# A nanobody interface on a MerR-type helix-turn-helix protein

The surface covered by the nanobody was largely helical, with aromatic and aliphatic side chains lying among charged ones. It belonged to an HTH MerR-type domain-containing protein from Thermomonosporaceae. Every structure and binding outcome described here was computed, and none was measured.

Target sequence: MPDFDDLLTPREAAALLGVRTTTVARWARDGLIKPAVRTPGGHRRYRRGEVVALRDANVVERQGFERDAARLYDQGWPIRRVAQEFGVSYGLMRRILRKQTALRDRGGKAR

Starting nanobody: QVQLQESGGGLVQAGGSLRLSCAASGNTYSSRVSGWYRQAPGKEREFVAAILPLGITRYADSVKGRFTISRDNAKNTVYLQMNSLKPEDTAVYYCASGNLDYWGQGTQVTVSS

Folding the sequences together gives this model.
Amino acid sequence: MPDFDDLLTPREAAALLGVRTTTVARWARDGLIKPAVRTPGGHRRYRRGEVVALRDANVVERQGFERDAARLYDQGWPIRRVAQEFGVSYGLMRRILRKQTALRDRGGKAR
Amino acid sequence: QVQLQESGGGLVQAGGSLRLSCAASGNTYSSRVSGWYRQAPGKEREFVAAILPLGITRYADSVKGRFTISRDNAKNTVYLQMNSLKPEDTAVYYCASGNLDYWGQGTQVTVSS
Repeated sequence: MPDFDDLLTPREAAALLGVRTTTVARWARDGLIKPAVRTPGGHRRYRRGEVVALRDANVVERQGFERDAARLYDQGWPIRRVAQEFGVSYGLMRRILRKQTALRDRGGKAR
Repeated sequence: QVQLQESGGGLVQAGGSLRLSCAASGNTYSSRVSGWYRQAPGKEREFVAAILPLGITRYADSVKGRFTISRDNAKNTVYLQMNSLKPEDTAVYYCASGNLDYWGQGTQVTVSS
């Protein structure tokens, strides 16, 4: 029998992934995630391990994105150029880079 | 908050290839689930392909082996390489990103026999 402590409702899965429940339903319909079982009433259940693995994969990829951005900045790229390269706003990139490395003074280098 | 722009569509002969691009701007940083959908005239929009964190990919059965989704993280751009195109692939192709909550305007792909 499946271990019900390892099974999540759609609402619980959505909470772990940081998305709406309708998003989880859409992902399941399209095969992005696979429900582990259906209840007798036809409701989907998701394996906690698979949901957590997807959440953790998103964290790992986000950390890689941050490292890559910091690498370009450390090579001398201005923040705006890094932001353009990564397709995010200047403000968001500045926040990312502040967490990853020391920011250069605005007037500290000629550019 | 996220803007998506598809490009690369056009007219191609059956058996040919096209590469679609989806450039994103805005805040797609926190969620890295992106995909492609398509809609033929008179039909419902259907799932084509998705790319998940760490490069995990998913495909509709009708395109497996012919289409490849990929992502360039440094450019925040998602691609769809479409090979061995068939007339039934004719549709408007839509990029979706930000956990598939944001959609582009679509790009027309027409495959002639």

Residues were numbered sequentially along each chain, without an antibody numbering scheme. In the starting model, binder CDR1 reached from target W27 to L92 and I96, CDR2 lay over target L32 and the helix running from L54 to E61, and CDR3 met target R26. All mutations were in the binder, and each mutant was made from and compared with the incumbent, the best design at that point.

## Contacts across the three loops

The combination of T to I at position 28 and L to Q at position 100 was a predicted setback. Binder T28 in CDR1 had made no steady contact, and L100 in CDR3 had only grazed target R26, W27 and L32. The mutant could not be placed reliably, which such sparse contacts did not explain.

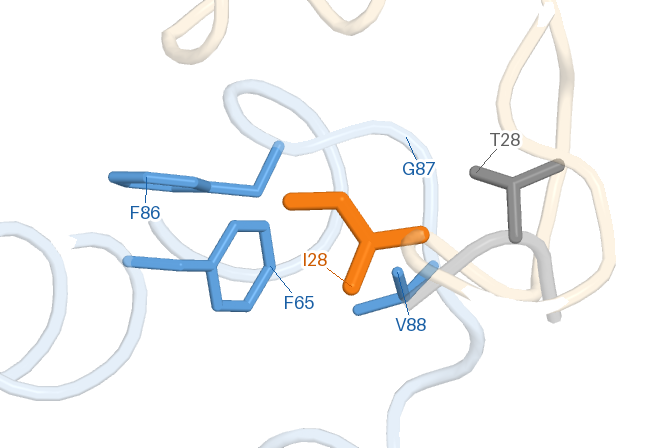
T to I at position 28, laid onto the earlier pose near target F65, F86 and V88, with the old side chain gray, the new one orange and target residues blue. Throughout, dashed lines are the polar contacts of just the one model drawn; the discussion ignores those that don't recur across predictions.

Modelling R to K at position 32 with G to S at position 55 appeared to impair binding. Binder R32 in CDR1 had formed a salt bridge with target E61, whereas G55 in CDR2 had no regular partner. No dependable pose emerged. Lysine kept the charge but may have lacked the reach and hydrogen-bonding geometry of arginine.

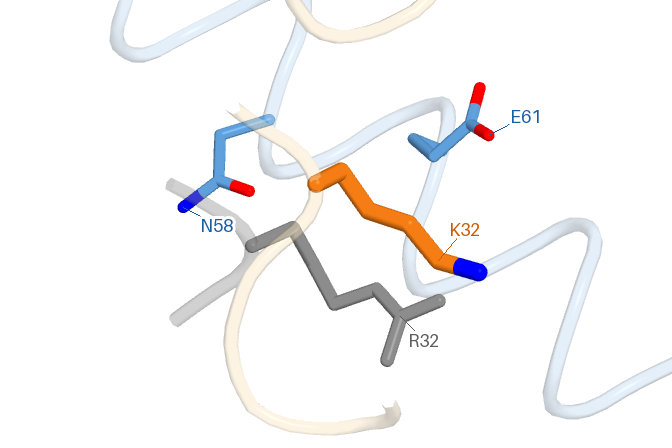
R to K at position 32, with target N58 and E61.

A mutant carrying R to K at position 58 and L to Q at position 100 showed diminished predicted binding. Binder R58 in CDR2 had rested against target G31 and L32 and hydrogen-bonded to the latter's backbone. The mutant's placement was uncertain, and any cost of the shorter lysine could not be separated from that of the glutamine.

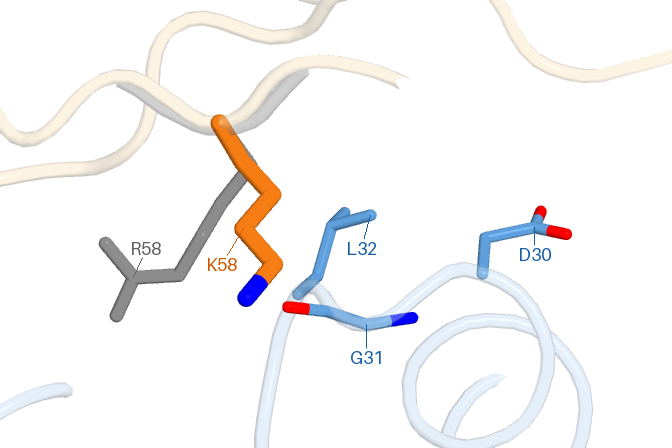
R to K at position 58, laid onto the earlier pose beside target D30, G31 and L32.

The variant with R to K at position 32 and L to Q at position 100 was predicted to bind less avidly than the incumbent. It altered both the partner of target E61 and the light CDR3 contact, and yielded no trustworthy pose. Both mutations had appeared only in losing pairs, so neither could be blamed alone.

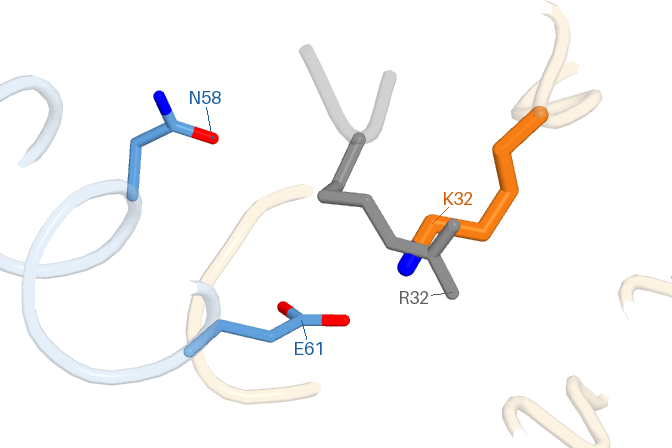
R to K at position 32, laid onto the earlier pose near target N58 and E61.

## The middle of CDR1

After S to I at position 31 and G to S at position 55, the binder was predicted to bind far more tightly. Binder S31 had lacked a steady contact, but I31 nestled against target L17, W27 and N58, while S55 merely brushed target E61. Binder R32 gained a backbone hydrogen bond to target N58, although Y29 left target F65. Burial of isoleucine against a hydrophobic patch was the likeliest explanation, though it was not tested alone. This mutant became the incumbent.

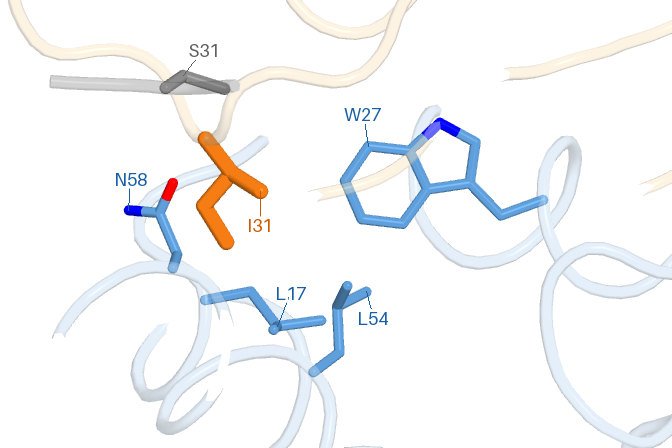
S to I at position 31, with target L17, W27, L54 and N58.

Grafting I to F at position 31 and N to R at position 99 onto the incumbent greatly loosened its predicted grip. Binder I31 had occupied the patch, and N99 in CDR3 had lain against target V19 and W27. No convincing complex formed. The phenyl ring may have been too bulky, or the arginine unwelcome near target R20 and R26.

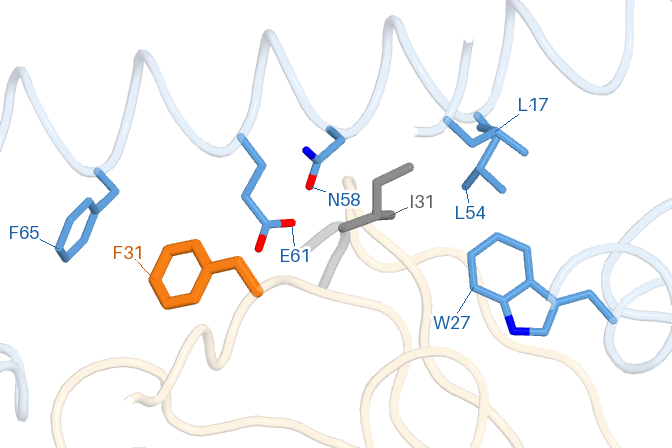
I to F at position 31, laid onto the earlier pose among target L17, W27, L54 and N58.

Pairing I to N at position 31 with V to R at position 33 was a large computed setback. Both original side chains had touched target W27. The binder adopted a different pose, with N31 against target F65 and R33 against target F86 and G87, suggesting that the tryptophan needed nonpolar partners to hold the original arrangement.

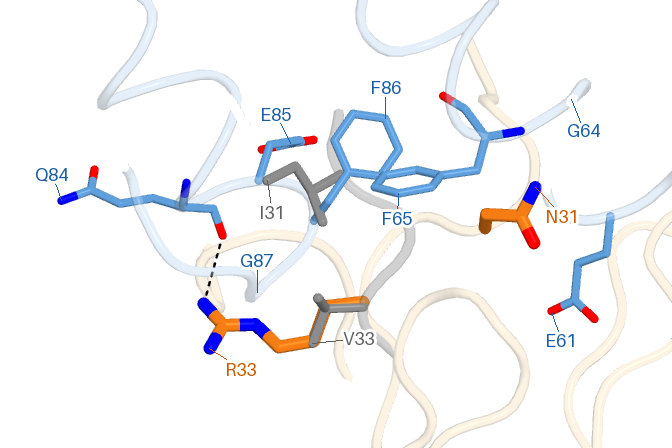
I to N at position 31 and V to R at position 33, with the old binder laid onto the new pose near target F65, F86 and G87.

## CDR2 and the surroundings of target E61

Modelling L to P at position 54 with L to Q at position 100 appeared to impair binding severely. Binder L54 had covered target A57, V60 and E61, with a backbone hydrogen bond to E61. Proline, which is compact and has no amide hydrogen to donate, retained only the A57 contact. Binder Q100 lost the backbone hydrogen bond that L100 had made to target R26 in the incumbent, and D101 lost its salt bridge there. Binder Y29 regained target F65, evidently without compensating.

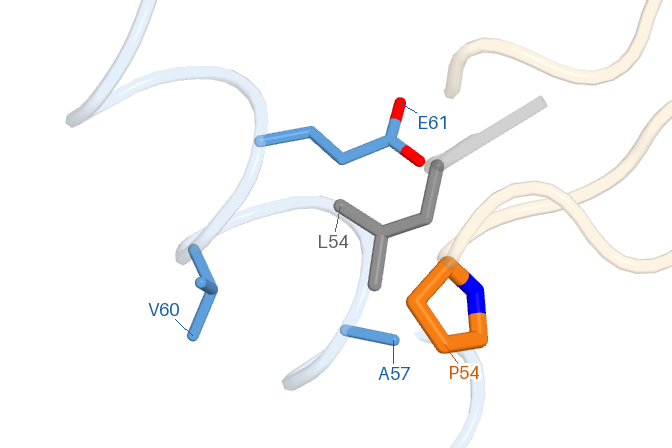
L to P at position 54, with target A57, V60 and E61.

With L to F at position 54 and R to S at position 58, predicted binding was sharply diminished. No reliable pose was found. Phenylalanine may have fitted the helix surface less well than leucine, and serine was probably too short to replace binder R58, which in the incumbent hydrogen-bonded to the backbone of target G31 and leaned on target L32.

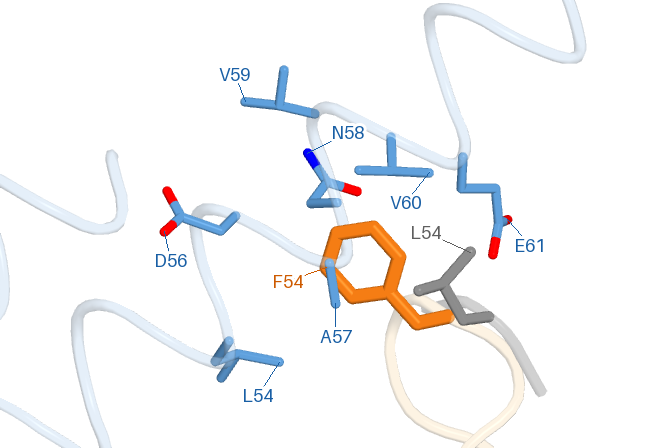
L to F at position 54, laid onto the earlier pose near target A57, V60 and E61.

The variant with R to Y at position 32 and L to Y at position 52 was expected to bind far less avidly. Its position on the target was unresolved. One tyrosine removed the charge facing target E61, while the other may have crowded target L32 and L54, where binder L52 had sat.

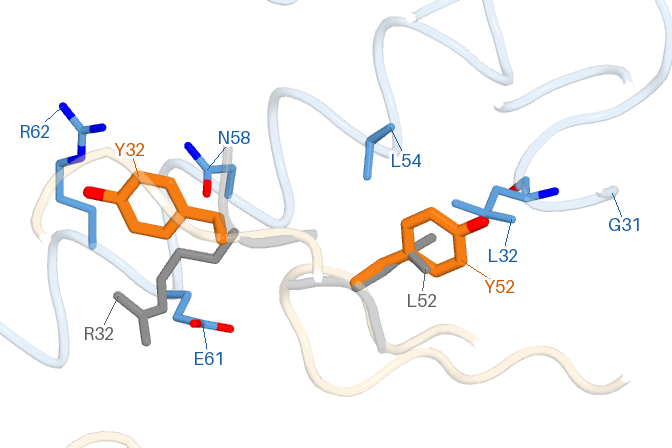
R to Y at position 32 and L to Y at position 52, laid onto the earlier pose near target L32, L54 and E61.

After R to A at position 32 and P to T at position 53, the binder was expected to bind much more loosely. Alanine could not form the salt bridge, and threonine replaced a rigid ring that had fitted against target L54, A57, N58 and E61. Either change might explain the absence of a credible pose.

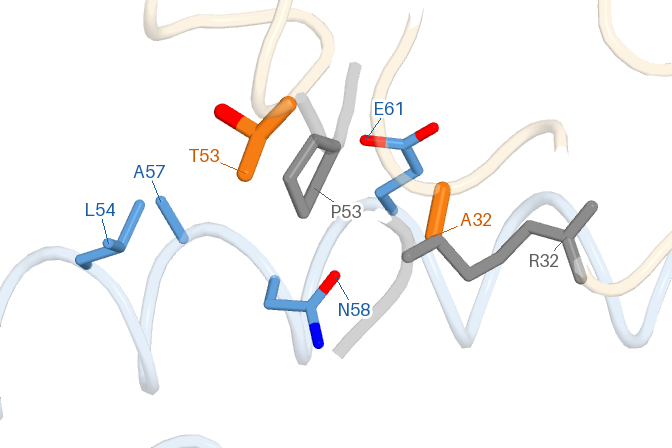
R to A at position 32 and P to T at position 53, with target L54, A57, N58 and E61.

Grafting on T to L at position 28 and R to V at position 32 loosened the predicted grip. Binder T28 had skimmed target L92, and L28 found no steady partner. Binder V32 only grazed target N58, losing both the backbone hydrogen bond and the E61 salt bridge, while binder R58 lost its bond to target G31. Binding thus remained plausible without the arginine, though apparently at a cost.

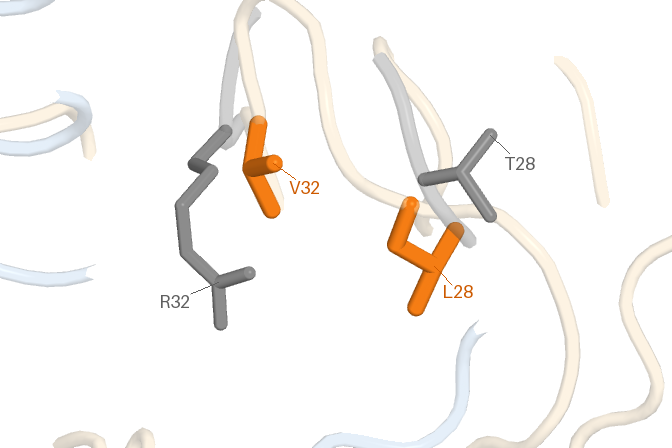
T to L at position 28 and R to V at position 32, with the old binder laid onto the new pose and no target residue near enough to draw.

Combining I to E at position 31 with R to G at position 32 was a major predicted setback. The mutant could not be positioned with confidence. It plausibly suffered from both a carboxylate facing target L17 and W27 and the loss of the positive charge opposite target E61.

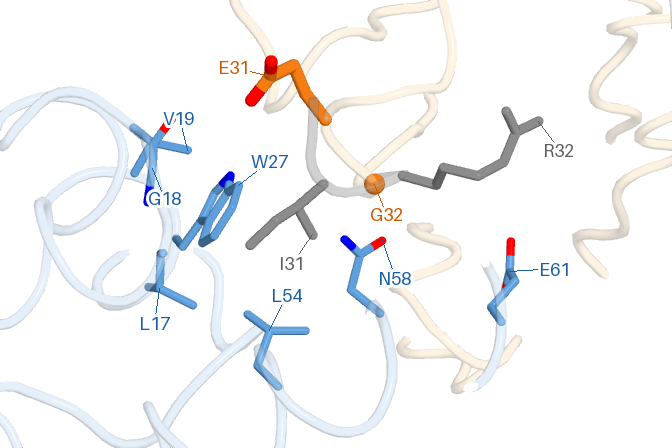
I to E at position 31 and R to G at position 32, laid onto the earlier pose near target L17, W27, N58 and E61.

## The interface flanks and the CDR2 contact surface

Modelled on the incumbent, T to I at position 28 with L to Q at position 100 appeared to enhance binding. Binder I28 settled against target F65, a suitable partner for an aliphatic side chain, and Q100 lay along target R26 in place of the leucine's backbone hydrogen bond. Binder N99 gained hydrogen bonds to target T23 and the R20 backbone, and D101 moved its salt bridge from target R26 to R20. The same pair had harmed the starting design, so its benefit apparently depended on I31, S55 or both. This mutant became the incumbent.

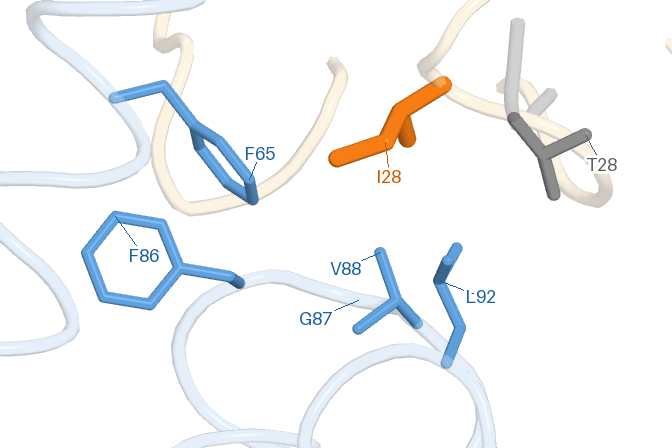
T to I at position 28, with target F65, F86, V88 and L92.

The mutant with L to G at position 54 and Q to L at position 100 showed diminished predicted binding. Binder G54 kept the backbone hydrogen bond to target E61 but lost the leucine's packing, and L100 shifted from target R26 to W27. New hydrogen bonds, including one from the binder S30 backbone to target N58, apparently failed to offset this and other losses, such as the bond between binder Y37 and target R26.

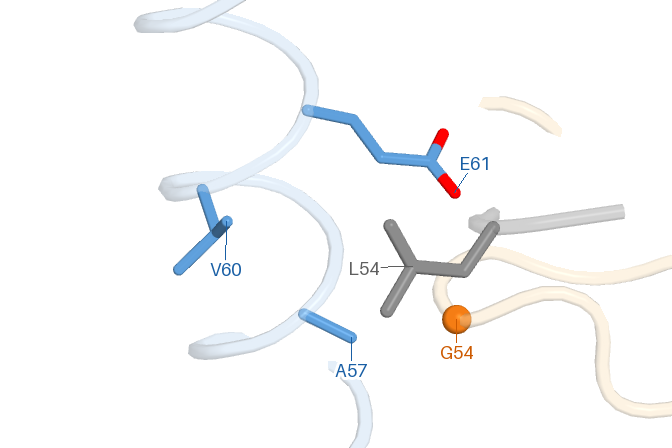
L to G at position 54, with target A57, V60 and E61.

The variant with P to A at position 53 and Q to L at position 100 was predicted to bind far less avidly. Binder A53 kept target A57 and N58 but lost L54 and E61, while L100 touched target R26 and hydrogen-bonded to it through the backbone. Binder Y29 regained target F65, but I31 withdrew from target L17, W27 and L54, suggesting that the proline had helped seat CDR1.

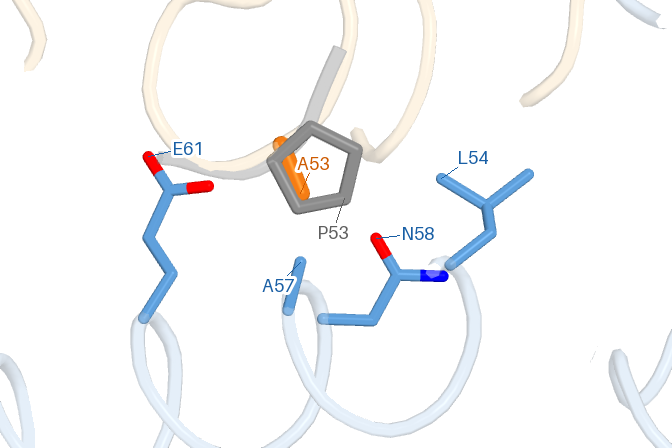
P to A at position 53, with target L54, A57, N58 and E61.

After Y to G at position 29 and L to Q at position 52, the binder was predicted to bind much more loosely. Binder Y29 had lain against target R62, L92 and I96 and hydrogen-bonded to E66. Glycine removed that ring, while glutamine brought a polar amide to target L32 and L54. No dependable pose remained.

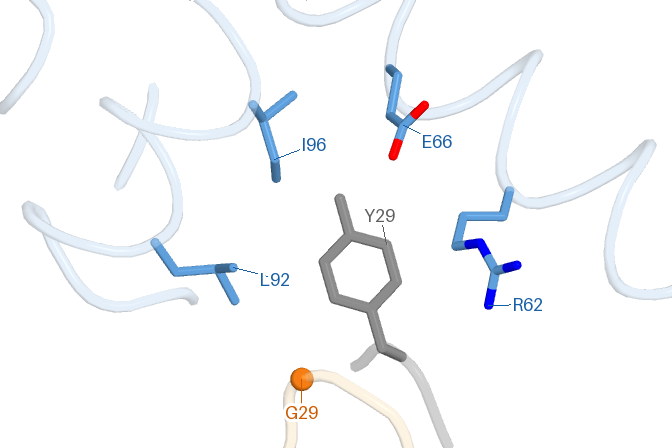
Y to G at position 29, laid onto the earlier pose near target R62, E66, L92 and I96.

## The assembled interface

The best design carried I28, I31, S55 and Q100. It was predicted to bind far better than the starting nanobody, with moderate confidence in its interface.

Final nanobody: QVQLQESGGGLVQAGGSLRLSCAASGNIYSIRVSGWYRQAPGKEREFVAAILPLSITRYADSVKGRFTISRDNAKNTVYLQMNSLKPEDTAVYYCASGNQDYWGQGTQVTVSS

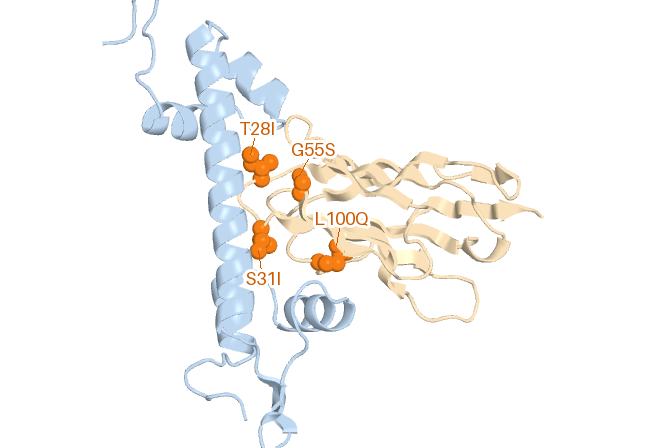
The final complex, with the target pale blue, the binder pale orange and side chains differing from the start as orange spheres.

Although paired mutations left individual contributions uncertain, the predictions favored a nonpolar core: binder I31 against target L17 and W27, V33 beside W27, and L52, P53 and L54 along target L32 and the helix from L54 to E61. Around it, they favored binder R32 opposite target E61, R58 reaching the target backbone at G31, and Y29 between target R62, L92 and I96. Binder I28 near target F65 and Q100 near target R26 were favored together only once I31 and S55 were present.

The predictions disfavored mutants with polar, charged or aromatic replacements in the aliphatic core, with smaller side chains at binder positions 29, 53 or 54, or with either arginine, R32 or R58, replaced even by lysine.